# Nanobody mutants against A-type ATP synthase subunit D

The target is A-type ATP synthase subunit D from Euryarchaeota: MMEIRPTRSGLIEVKRRIEIAKKGWELLKRKRDALVSEFFKIMEQTAELRRKVNEKYAKAYEKLSLAKAVEGTPAIVSAAMSVREAPEIDVSFKNIMGVKVPKVKSKGKIKRKIWERGYGILGTSTLIDEVSKEYEELLEMGVKLTELENTLVRLLDEIDKNKRRVNALEYIVIPNLERTSREIRFKLEEMEREDIFRLKRFKR

The starting nanobody, numbered sequentially along its chain: DVQLQESGGGLVQAGGSLRLSCAASGSNVLGFLAGWWRQAPGKEREFVARILRREYTQLADSVKGRFTISIDSAENTLALQMNRLKPEDTAVYYCFAILYEKYWGQGTQVTVSS

Predicted complex (target, then binder):
């Protein structure tokens, strides 16, 4: 940076670098504003889903309590022990404004039909089936909630990185280049003054 | 134990100004997300303004250019400066903050007379 010569071409190069740095500074500020707007949008979605999850959990707990009262805890444990498989979860990534965020998908269905749940249809109460349905729906909502929450964390990380880049340009890079530009301009004016003084001495 | 306490509400004539304050009992509670909502009689609660990480602000379209939100870190207070008030700004204004849970104040009445 400080190796630019005090010439007209050196001054032009420093001024060009200032222009490029200021363009980058403005672009980063626009990206920051877009990232913050996206953060608020996804935050609203996350809050809405979390409210729904809390309501669903309360209902599922009430249904589980009723099933225990009617069928007895051993029947509930027996049905739980007969579950044949758990769903698998795939994690992939998508791009939001240059930020890689998770996309979480279940490899299998989280909500299952009655004959897919693994416990016997005959001899199982309707209350146990209702409890199974409620908790499967909760798991599906929880997967989505995890996706949204991870997206929020990654957006915050990118906002923080962007802030550091904006600050470096604003308080370090641009001021240093502007100082260099002023120093070169001052030296060029000083050299011009000395040349005029020498020419005047020879003519007189 | 986190508490949010609003102050600064009252009666003001149209075109006037008010400054609402929200004092937070916990030093970190305003550090993530904080803001203001309002509820006019017979209407649902409406977003007014919020601030992320004490720095990034968003205001509702209905108050842009008239309201300013800020945090005074020394006083640990959230402020809402309301200028050029209109009768439709009449509402109960609620302070909120989010850290690990959502916290609400009790509300302060703002009444703008014509």
């Amino acid at each position: 940076m400080m190796e630019i010569r005090p010439t007209r071409s050196g001054l032009i190069e420093v001024k060009r670098r200032i222009e490029i740095a200021k363009k980058g500074w403005e672009l980063l500020k626009r990206k920051r504003d877009a990232l913050v707007s996206e953060f608020f949008k996804i935050m609203e979605q996350t809050a809405e889903l979390r409210r729904k999850v809390n309501e669903k959990y309360a209902k599922a707990y009430e249904k589980l309590s009723l099933a225990k009262a009617v069928e007895g805890t051993p029947a509930i444990v027996s049905a739980a022990m007969s579950v044949r498989e758990a769903p698998e979860i795939d994690v992939s990534f998508k791009n939001i404004m240059g930020v890689k965020v998770p996309k979480v998908k279940s490899k299998g269905k989280i909500k299952r039909k009655i004959w897919e749940r693994g416990y016997g249809i005959l001899g199982t109460s309707t209350l146990i089936d209702e409890v199974s349905k409620e908790y499967e729906e909760l798991l599906e909502m929880g997967v989505k909630l995890t996706e949204l929450e991870n997206t929020l964390v990654r957006l915050l990380d990118e906002i923080d990185k962007n802030k550091r880049r904006v600050n470096a340009l604003e308080y370090i890079v641009i001021p240093n280049l502007e100082r260099t530009s002023r120093e070169i301009r001052f030296k060029l004016e000083e050299m011009e003054r000395e040349d005029i003084f020498r020419l005047k001495r020879f003519k007189r | 134990d986190v508490q949010l306490q609003e102050s600064g509400g009252g009666l003001v004539q149209a075109g006037g100004s008010l400054r609402l304050s929200c004092a937070a009992s916990g030093s970190n509670v305003l550090g993530f997300l904080a803001g203001w909502w309002r509820q006019a009689p017979g209407k649902e609660r409406e977003f007014v303004a919020r601030i992320l990480r004490r720095e990034y602000t968003q205001l509702a379209d209905s108050v842009k250019g008239r309201f300013t939100i800020s945090i005074d870190s020394a006083e640990n207070t959230l402020a809402l400066q309301m200028n050029r008030l209109k009768p439709e700004d009449t509402a109960v204004y609620y302070c909120f903050a989010i850290l690990y849970e959502k916290y609400w104040g009790q509300g302060t009445q703002v009444t703008v007379s014509s």

All structures and binding outcomes here are computer predictions, not laboratory measurements.

## Glutamate 101 to leucine

Q: The nanobody's Glu101, in its CDR3 loop, has no stable contact with the target. What happens when it becomes leucine?

A: Predicted binding is improved, and this mutant becomes the parent sequence for further changes. Leu101 lies against target Arg50 and Arg51, probably using the nonpolar stems of their side chains. The nanobody also shifts: its Phe32 and Ile98 reach target Met43, and its Leu33 reaches Phe40, while its Leu52 leaves Leu156. The benefit may come partly from this repositioning.

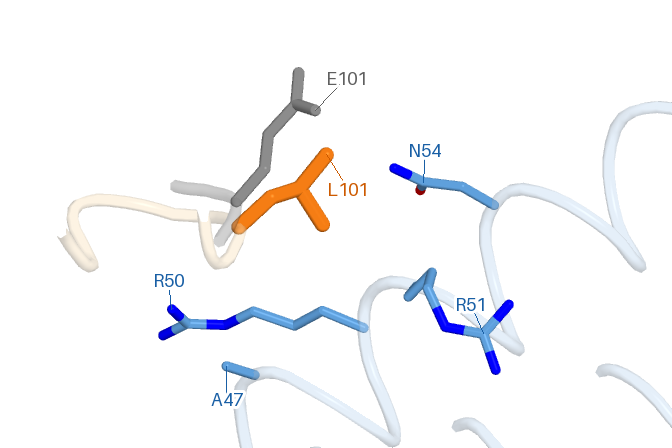
Glutamate 101 to leucine, with the old binder laid onto the new pose, the old side chain gray, the new one orange, and target Ala47, Arg50, Arg51 and Asn54 blue. Here and below, any dashes link polar atoms that lie close in one sampled model; a bond that most other predictions lack is treated as absent in the text.

## Arginine 53 to isoleucine

Q: In CDR2, Arg53 forms a salt bridge with target Asp160. How does isoleucine fare here?

A: The change is predicted to be severely damaging and is rejected. The mutant has no reliable pose, so its contacts cannot be read. A short, uncharged side chain cannot pair with aspartate, which suggests that the salt bridge helps anchor the nanobody.

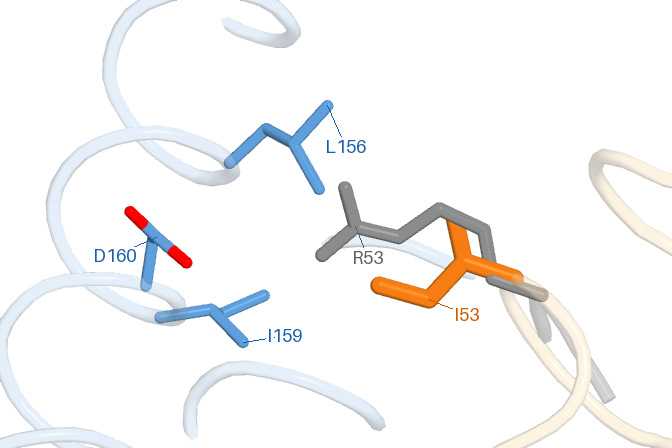
Arginine 53 to isoleucine, with target Leu156, Ile159 and Asp160.

## Arginine 53 to histidine

Q: What if the same arginine, paired with target Asp160, becomes histidine?

A: Predicted binding is reduced, so arginine stays. His53 rests on target Leu156 without forming the salt bridge, and nanobody Ile98 trades target Ala47 for Glu44. Histidine is shorter and mostly neutral, probably making it a poor partner for the aspartate.

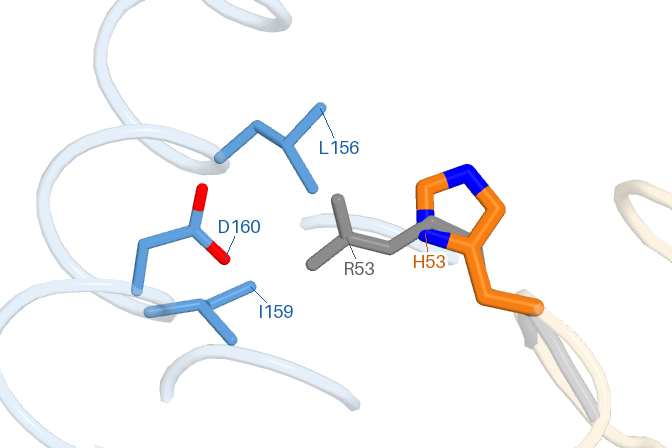
Arginine 53 to histidine, with target Leu156, Ile159 and Asp160.

## Leucine 99 to glutamine

Q: Leu99 in CDR3 only grazes target Met43 and Arg50. What does a polar glutamine do?

A: It is predicted to be tolerated, with no gain over the parent sequence. Gln99 just brushes target Arg50, so neither side chain seems to contribute much.

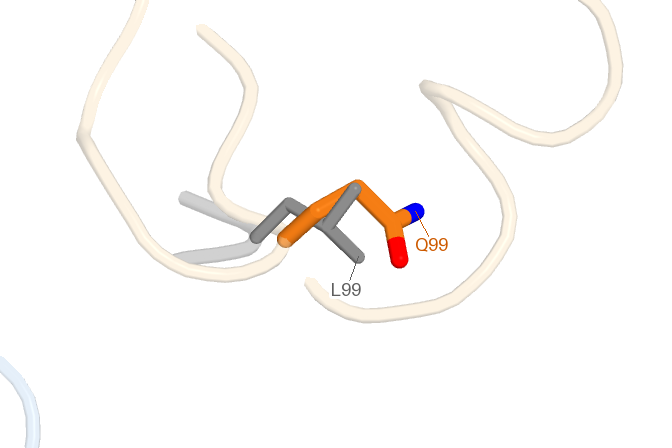
Leucine 99 to glutamine, with no target residue near enough to draw.

## Isoleucine 98 to tyrosine

Q: Ile98 in CDR3 sits against target Met43 and Ala47. What follows from putting tyrosine there?

A: This is predicted to weaken binding greatly, and isoleucine is kept. Tyr98 finds no lasting contact and the pose moves. Nanobody Leu52 regains target Leu156, but Phe32 leaves Met43, and Tyr100 loses both its packing and its backbone hydrogen bond with target Arg50. The ring is probably too bulky for the spot that isoleucine fills.

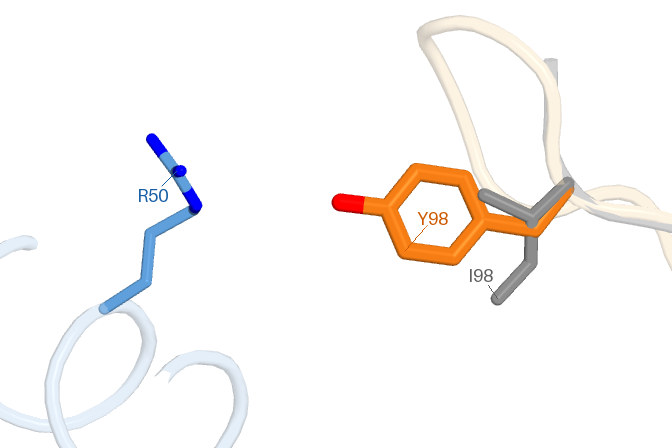
Isoleucine 98 to tyrosine, with the old binder laid onto the new pose and target Arg50 drawn.

## Tyrosine 100 to leucine

Q: The nanobody's Tyr100 lies against target Arg50 and hydrogen-bonds to it through the backbone. How does leucine compare?

A: Leucine is predicted to be damaging and is not adopted. Both interactions survive, although nanobody Ile98 loses touch with target Ala47. These contacts offer no clear explanation.

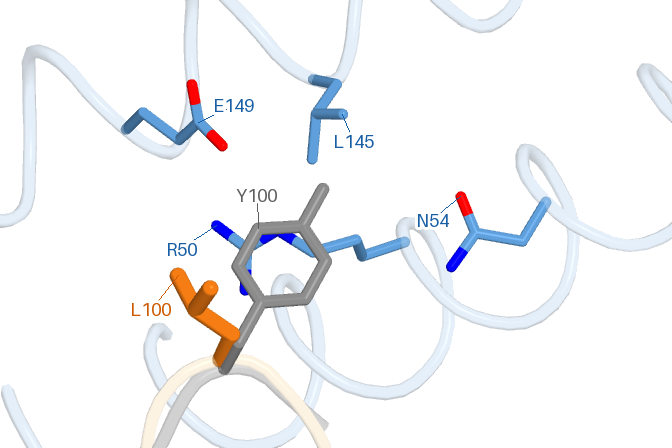
Tyrosine 100 to leucine, with target Arg50, Asn54, Leu145 and Glu149.

## Leucine 33 to alanine

Q: In CDR1, Leu33 touches target Phe40 and Met43. What is the effect of trimming it to alanine?

A: The change is predicted to strengthen binding, and the parent sequence now carries both Ala33 and Leu101. Ala33 keeps only the Phe40 contact. Nanobody Gln58 moves from target Phe40 to Val36 and hydrogen-bonds to the backbone of Asp33, while Ile98 leaves target Ala47. The smaller side chain may let the nanobody settle more comfortably against this helix.

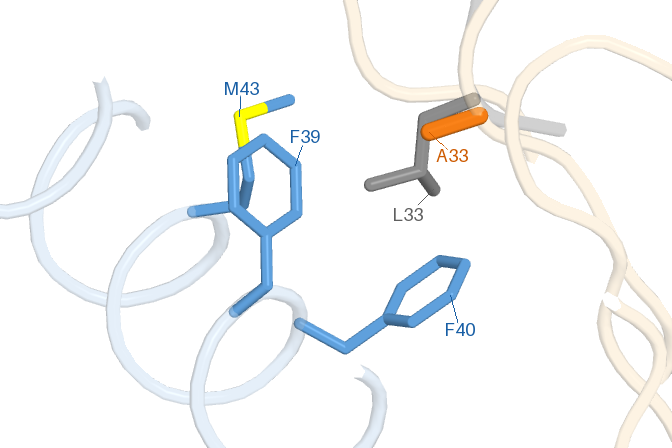
Leucine 33 to alanine, with target Phe39, Phe40 and Met43.

## Isoleucine 51 to tryptophan

Q: Ile51 in CDR2 makes only glancing contact with target Phe40. What does the larger tryptophan do?

A: Predicted binding is reduced, and the change is dropped. Trp51 gets no better hold on Phe40, while nanobody Leu52 loses that residue and Glu55 stops packing against target Lys163. The added bulk probably disturbs the surrounding loop.

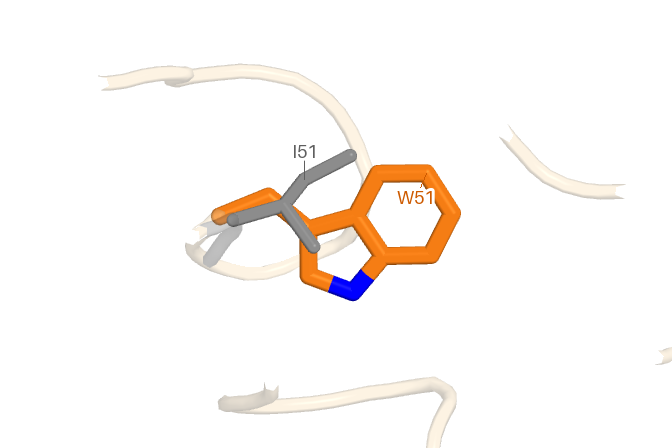
Isoleucine 51 to tryptophan, with no target residue close enough to show.

## Tyrosine 56 to leucine

Q: Tyr56 in CDR2 spans target Arg32, Val36, Ile159 and Lys163. What happens with leucine in its place?

A: Predicted binding is essentially unchanged, and tyrosine remains. Leu56 keeps Arg32 and Val36 but gives up Ile159 and Lys163, so the ring's longer reach appears dispensable.

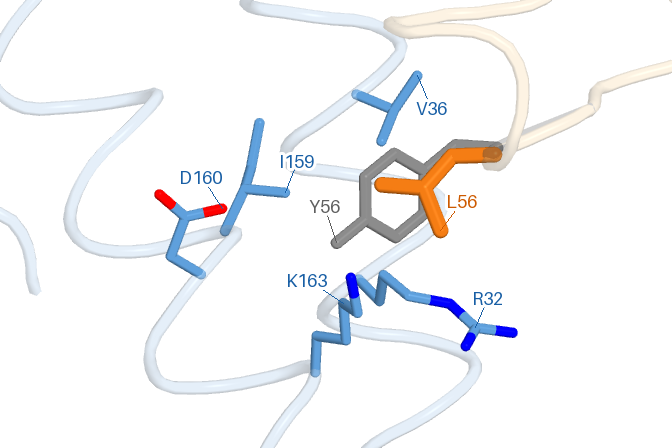
Tyrosine 56 to leucine, with target Arg32, Val36, Ile159, Asp160 and Lys163.

## Arginine 53 to lysine

Q: The nanobody's Arg53 now rests on target Leu156 as well as pairing with Asp160. How does lysine behave?

A: Lysine is predicted to be tolerated, though it does not displace arginine. It preserves both interactions. Taken with isoleucine and histidine, this suggests that the position needs a positive charge on a long, flexible side chain.

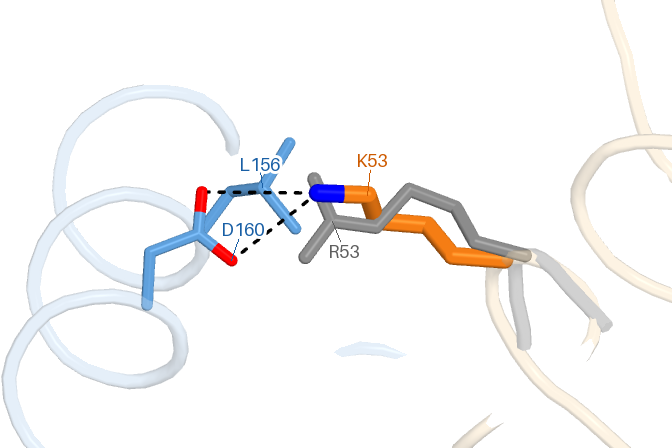
Arginine 53 to lysine, with target Leu156 and Asp160.

## Arginine 50 to tyrosine

Q: The nanobody's own Arg50, in CDR2, lies against target Phe40. What comes of changing it to tyrosine?

A: The change is predicted to weaken binding, so it is discarded. Yet Tyr50 touches both target Val36 and Phe40, and nanobody Ala33, Gln58 and Phe96 gain contacts with target Met43, Ser37 and Phe40, respectively. The added contacts do not explain the outcome. Arginine's charge or flexibility may suit this spot better.

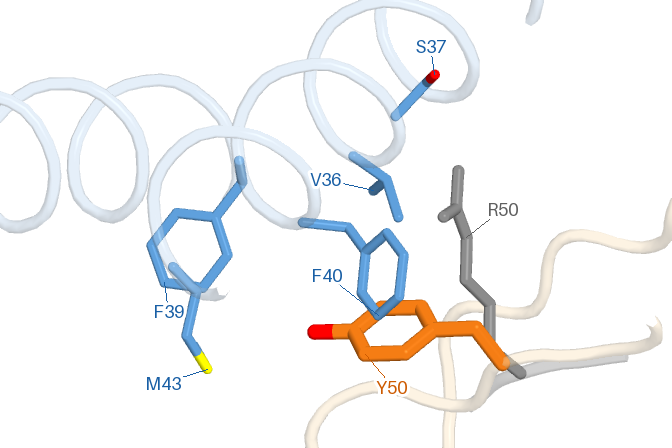
Nanobody arginine 50 to tyrosine, with target Val36, Ser37, Phe39, Phe40 and Met43.

## Leucine 99 to phenylalanine

Q: In the current parent sequence, the backbone of Leu99 hydrogen-bonds to target Arg50. What does phenylalanine do here?

A: It leaves predicted binding about the same and is not kept. Phe99 merely skims target Met43 and Arg50. The hydrogen bond disappears, apparently at little cost.

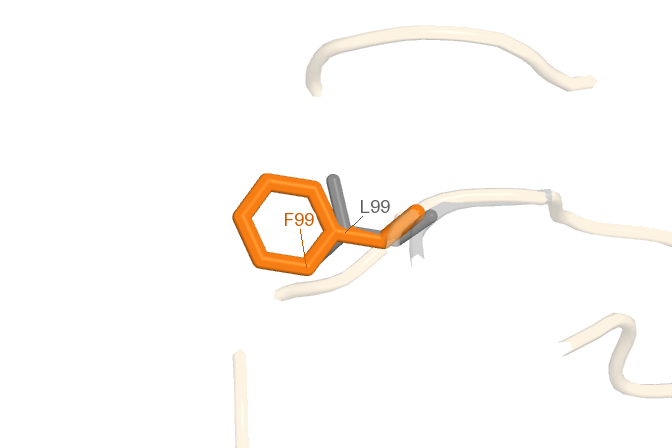
Leucine 99 to phenylalanine, with no target residue within drawing range.

## Alanine 34 to valine

Q: Ala34 in CDR1 scarcely reaches target Phe40. What results from enlarging it to valine?

A: Valine is predicted to be tolerated, and the parent sequence stands. Val34 has no consistent target contact, suggesting that this position has little direct role at the interface.

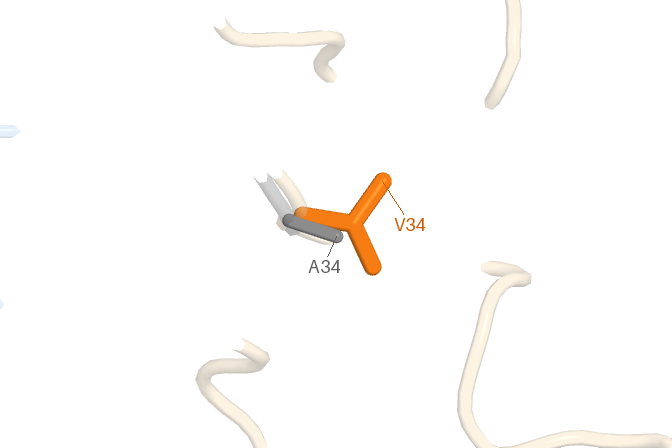
Alanine 34 to valine, with no target residue near enough to appear.

## Leucine 99 to tyrosine

Q: What if Leu99, with its backbone hydrogen bond to target Arg50, becomes tyrosine?

A: Predicted binding is unchanged, so leucine stays. Tyr99 lacks the bond and only brushes target Met43 and Arg50. With glutamine and phenylalanine also tolerated, this side chain seems to matter little.

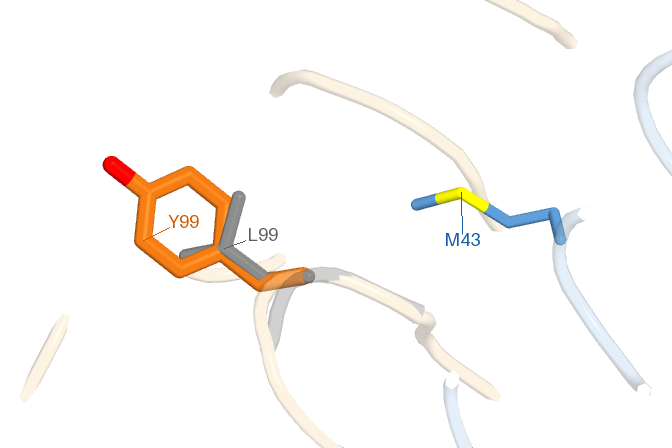
Leucine 99 to tyrosine, with target Met43.

## Tyrosine 100 to serine

Q: Nanobody Tyr100 still meets target Arg50 through packing and a backbone hydrogen bond. How does the much smaller serine fare?

A: The change is predicted to be tolerated but is not carried forward. Ser100 retains both interactions, while neighboring Leu99 loses its backbone bond to the same arginine. Position 100 may work mainly through its backbone, though that leaves leucine's result in the earlier parent sequence unexplained.

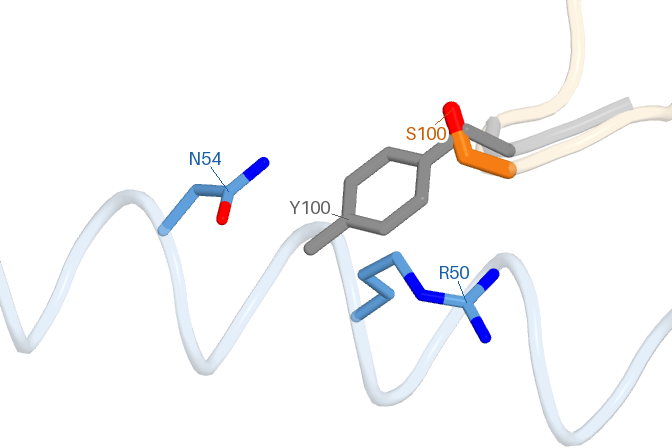
Tyrosine 100 to serine, with target Arg50 and Asn54.

## Tyrosine 100 to phenylalanine

Q: Phenylalanine removes only the hydroxyl from Tyr100, which lies against target Arg50. What is the effect?

A: Predicted binding holds steady, and tyrosine is retained. As with serine, the packing and backbone bond persist while nanobody Leu99 loses its own bond. The hydroxyl appears unnecessary.

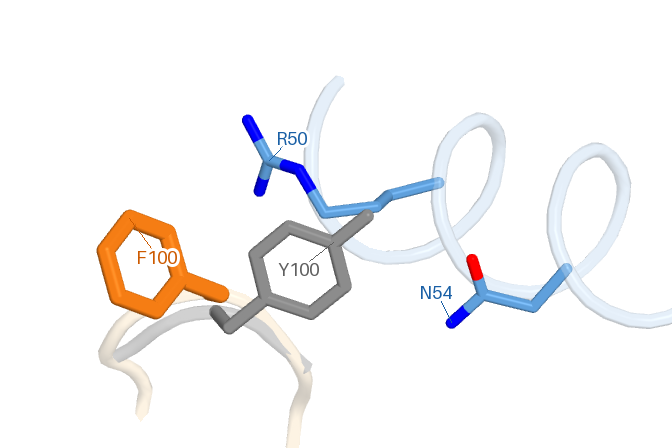
Tyrosine 100 to phenylalanine, with target Arg50 and Asn54.

## Tyrosine 56 to histidine

Q: How does histidine do in place of Tyr56, which covers target Arg32, Val36, Ile159 and Lys163?

A: Histidine is predicted to be tolerated, and the parent sequence stays as it is. His56 keeps all but Lys163. Like leucine, it reaches Arg32 and Val36, which may be all this position needs.

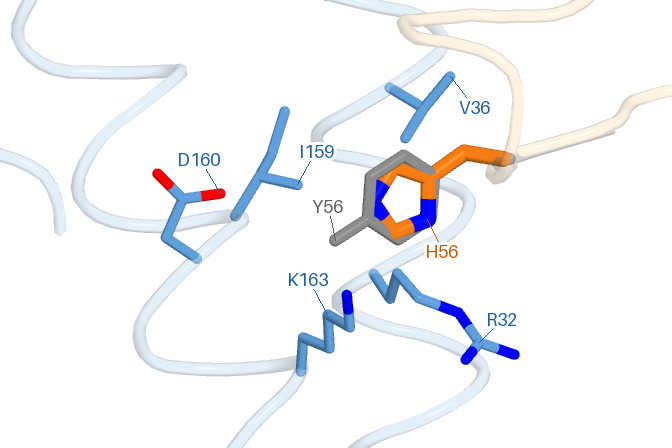
Tyrosine 56 to histidine, with target Arg32, Val36, Ile159, Asp160 and Lys163.

## Phenylalanine 96 to tyrosine

Q: Phe96, at the start of CDR3, has no persistent target contact. What does adding a hydroxyl do?

A: Predicted binding is unchanged, so phenylalanine is kept. Tyr96 grazes target Glu44, probably too lightly to matter.

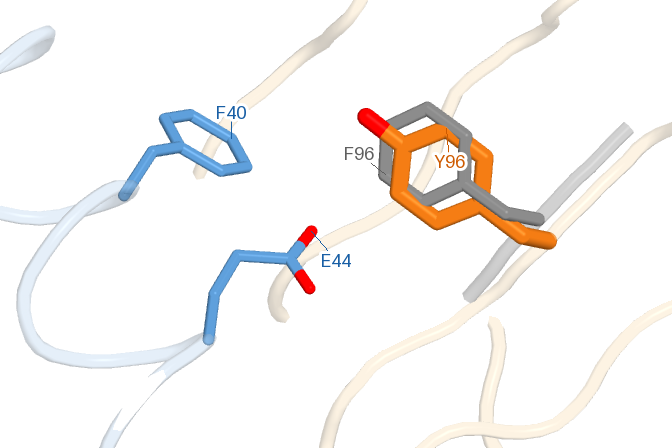
Phenylalanine 96 to tyrosine, with target Phe40 and Glu44.

## The resulting design

The best design combines glutamate 101 to leucine with leucine 33 to alanine. Its predicted binding is greatly improved over the starting nanobody, although the modelled interface is only moderately certain.

Its sequence is: DVQLQESGGGLVQAGGSLRLSCAASGSNVLGFAAGWWRQAPGKEREFVARILRREYTQLADSVKGRFTISIDSAENTLALQMNRLKPEDTAVYYCFAILYLKYWGQGTQVTVSS

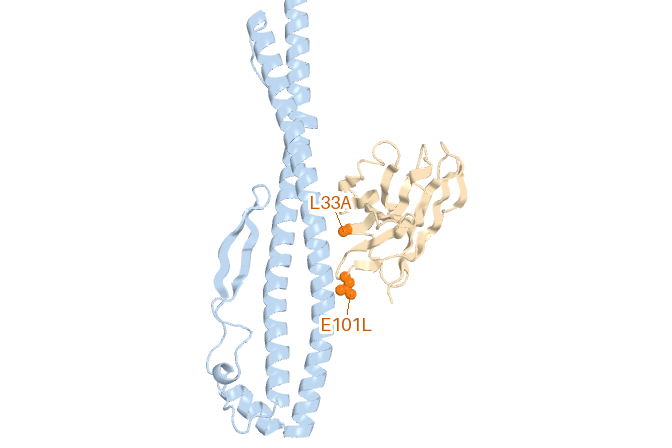
The whole final complex, with the target pale blue, the nanobody pale orange and the changed side chains as orange spheres.

## What this target wants from a binder

The predictions favor a long, positively charged side chain at nanobody position 53, either arginine or lysine, to pair with target Asp160. Nanobody Glu55 forms a neighboring salt bridge with target Lys163, and Lys102 forms one with target Glu44, though neither was varied.

The target's helical patch of Phe39, Phe40 and Met43 is covered by nanobody Phe32, Ala33, Arg50, Leu52 and Ile98. Fit appears to matter more than size here: the predictions prefer alanine to leucine at 33, and favor keeping arginine at 50 and a compact, nonpolar isoleucine at 98. Nanobody Gln58 adds hydrogen bonds to target Ser37 and the backbone of Asp33.

Around target Arg50 and Arg51, the predictions favor leucine over glutamate at nanobody position 101, beside a backbone hydrogen bond from position 100, where tyrosine, phenylalanine and serine all serve. Positions 34, 56, 96 and 99 accept the changes tried without predicted gain.

The changes to avoid, according to the predictions, are above all isoleucine at nanobody position 53 and tyrosine at 98, followed by histidine at 53, tyrosine at 50, tryptophan at 51 and leucine at 100.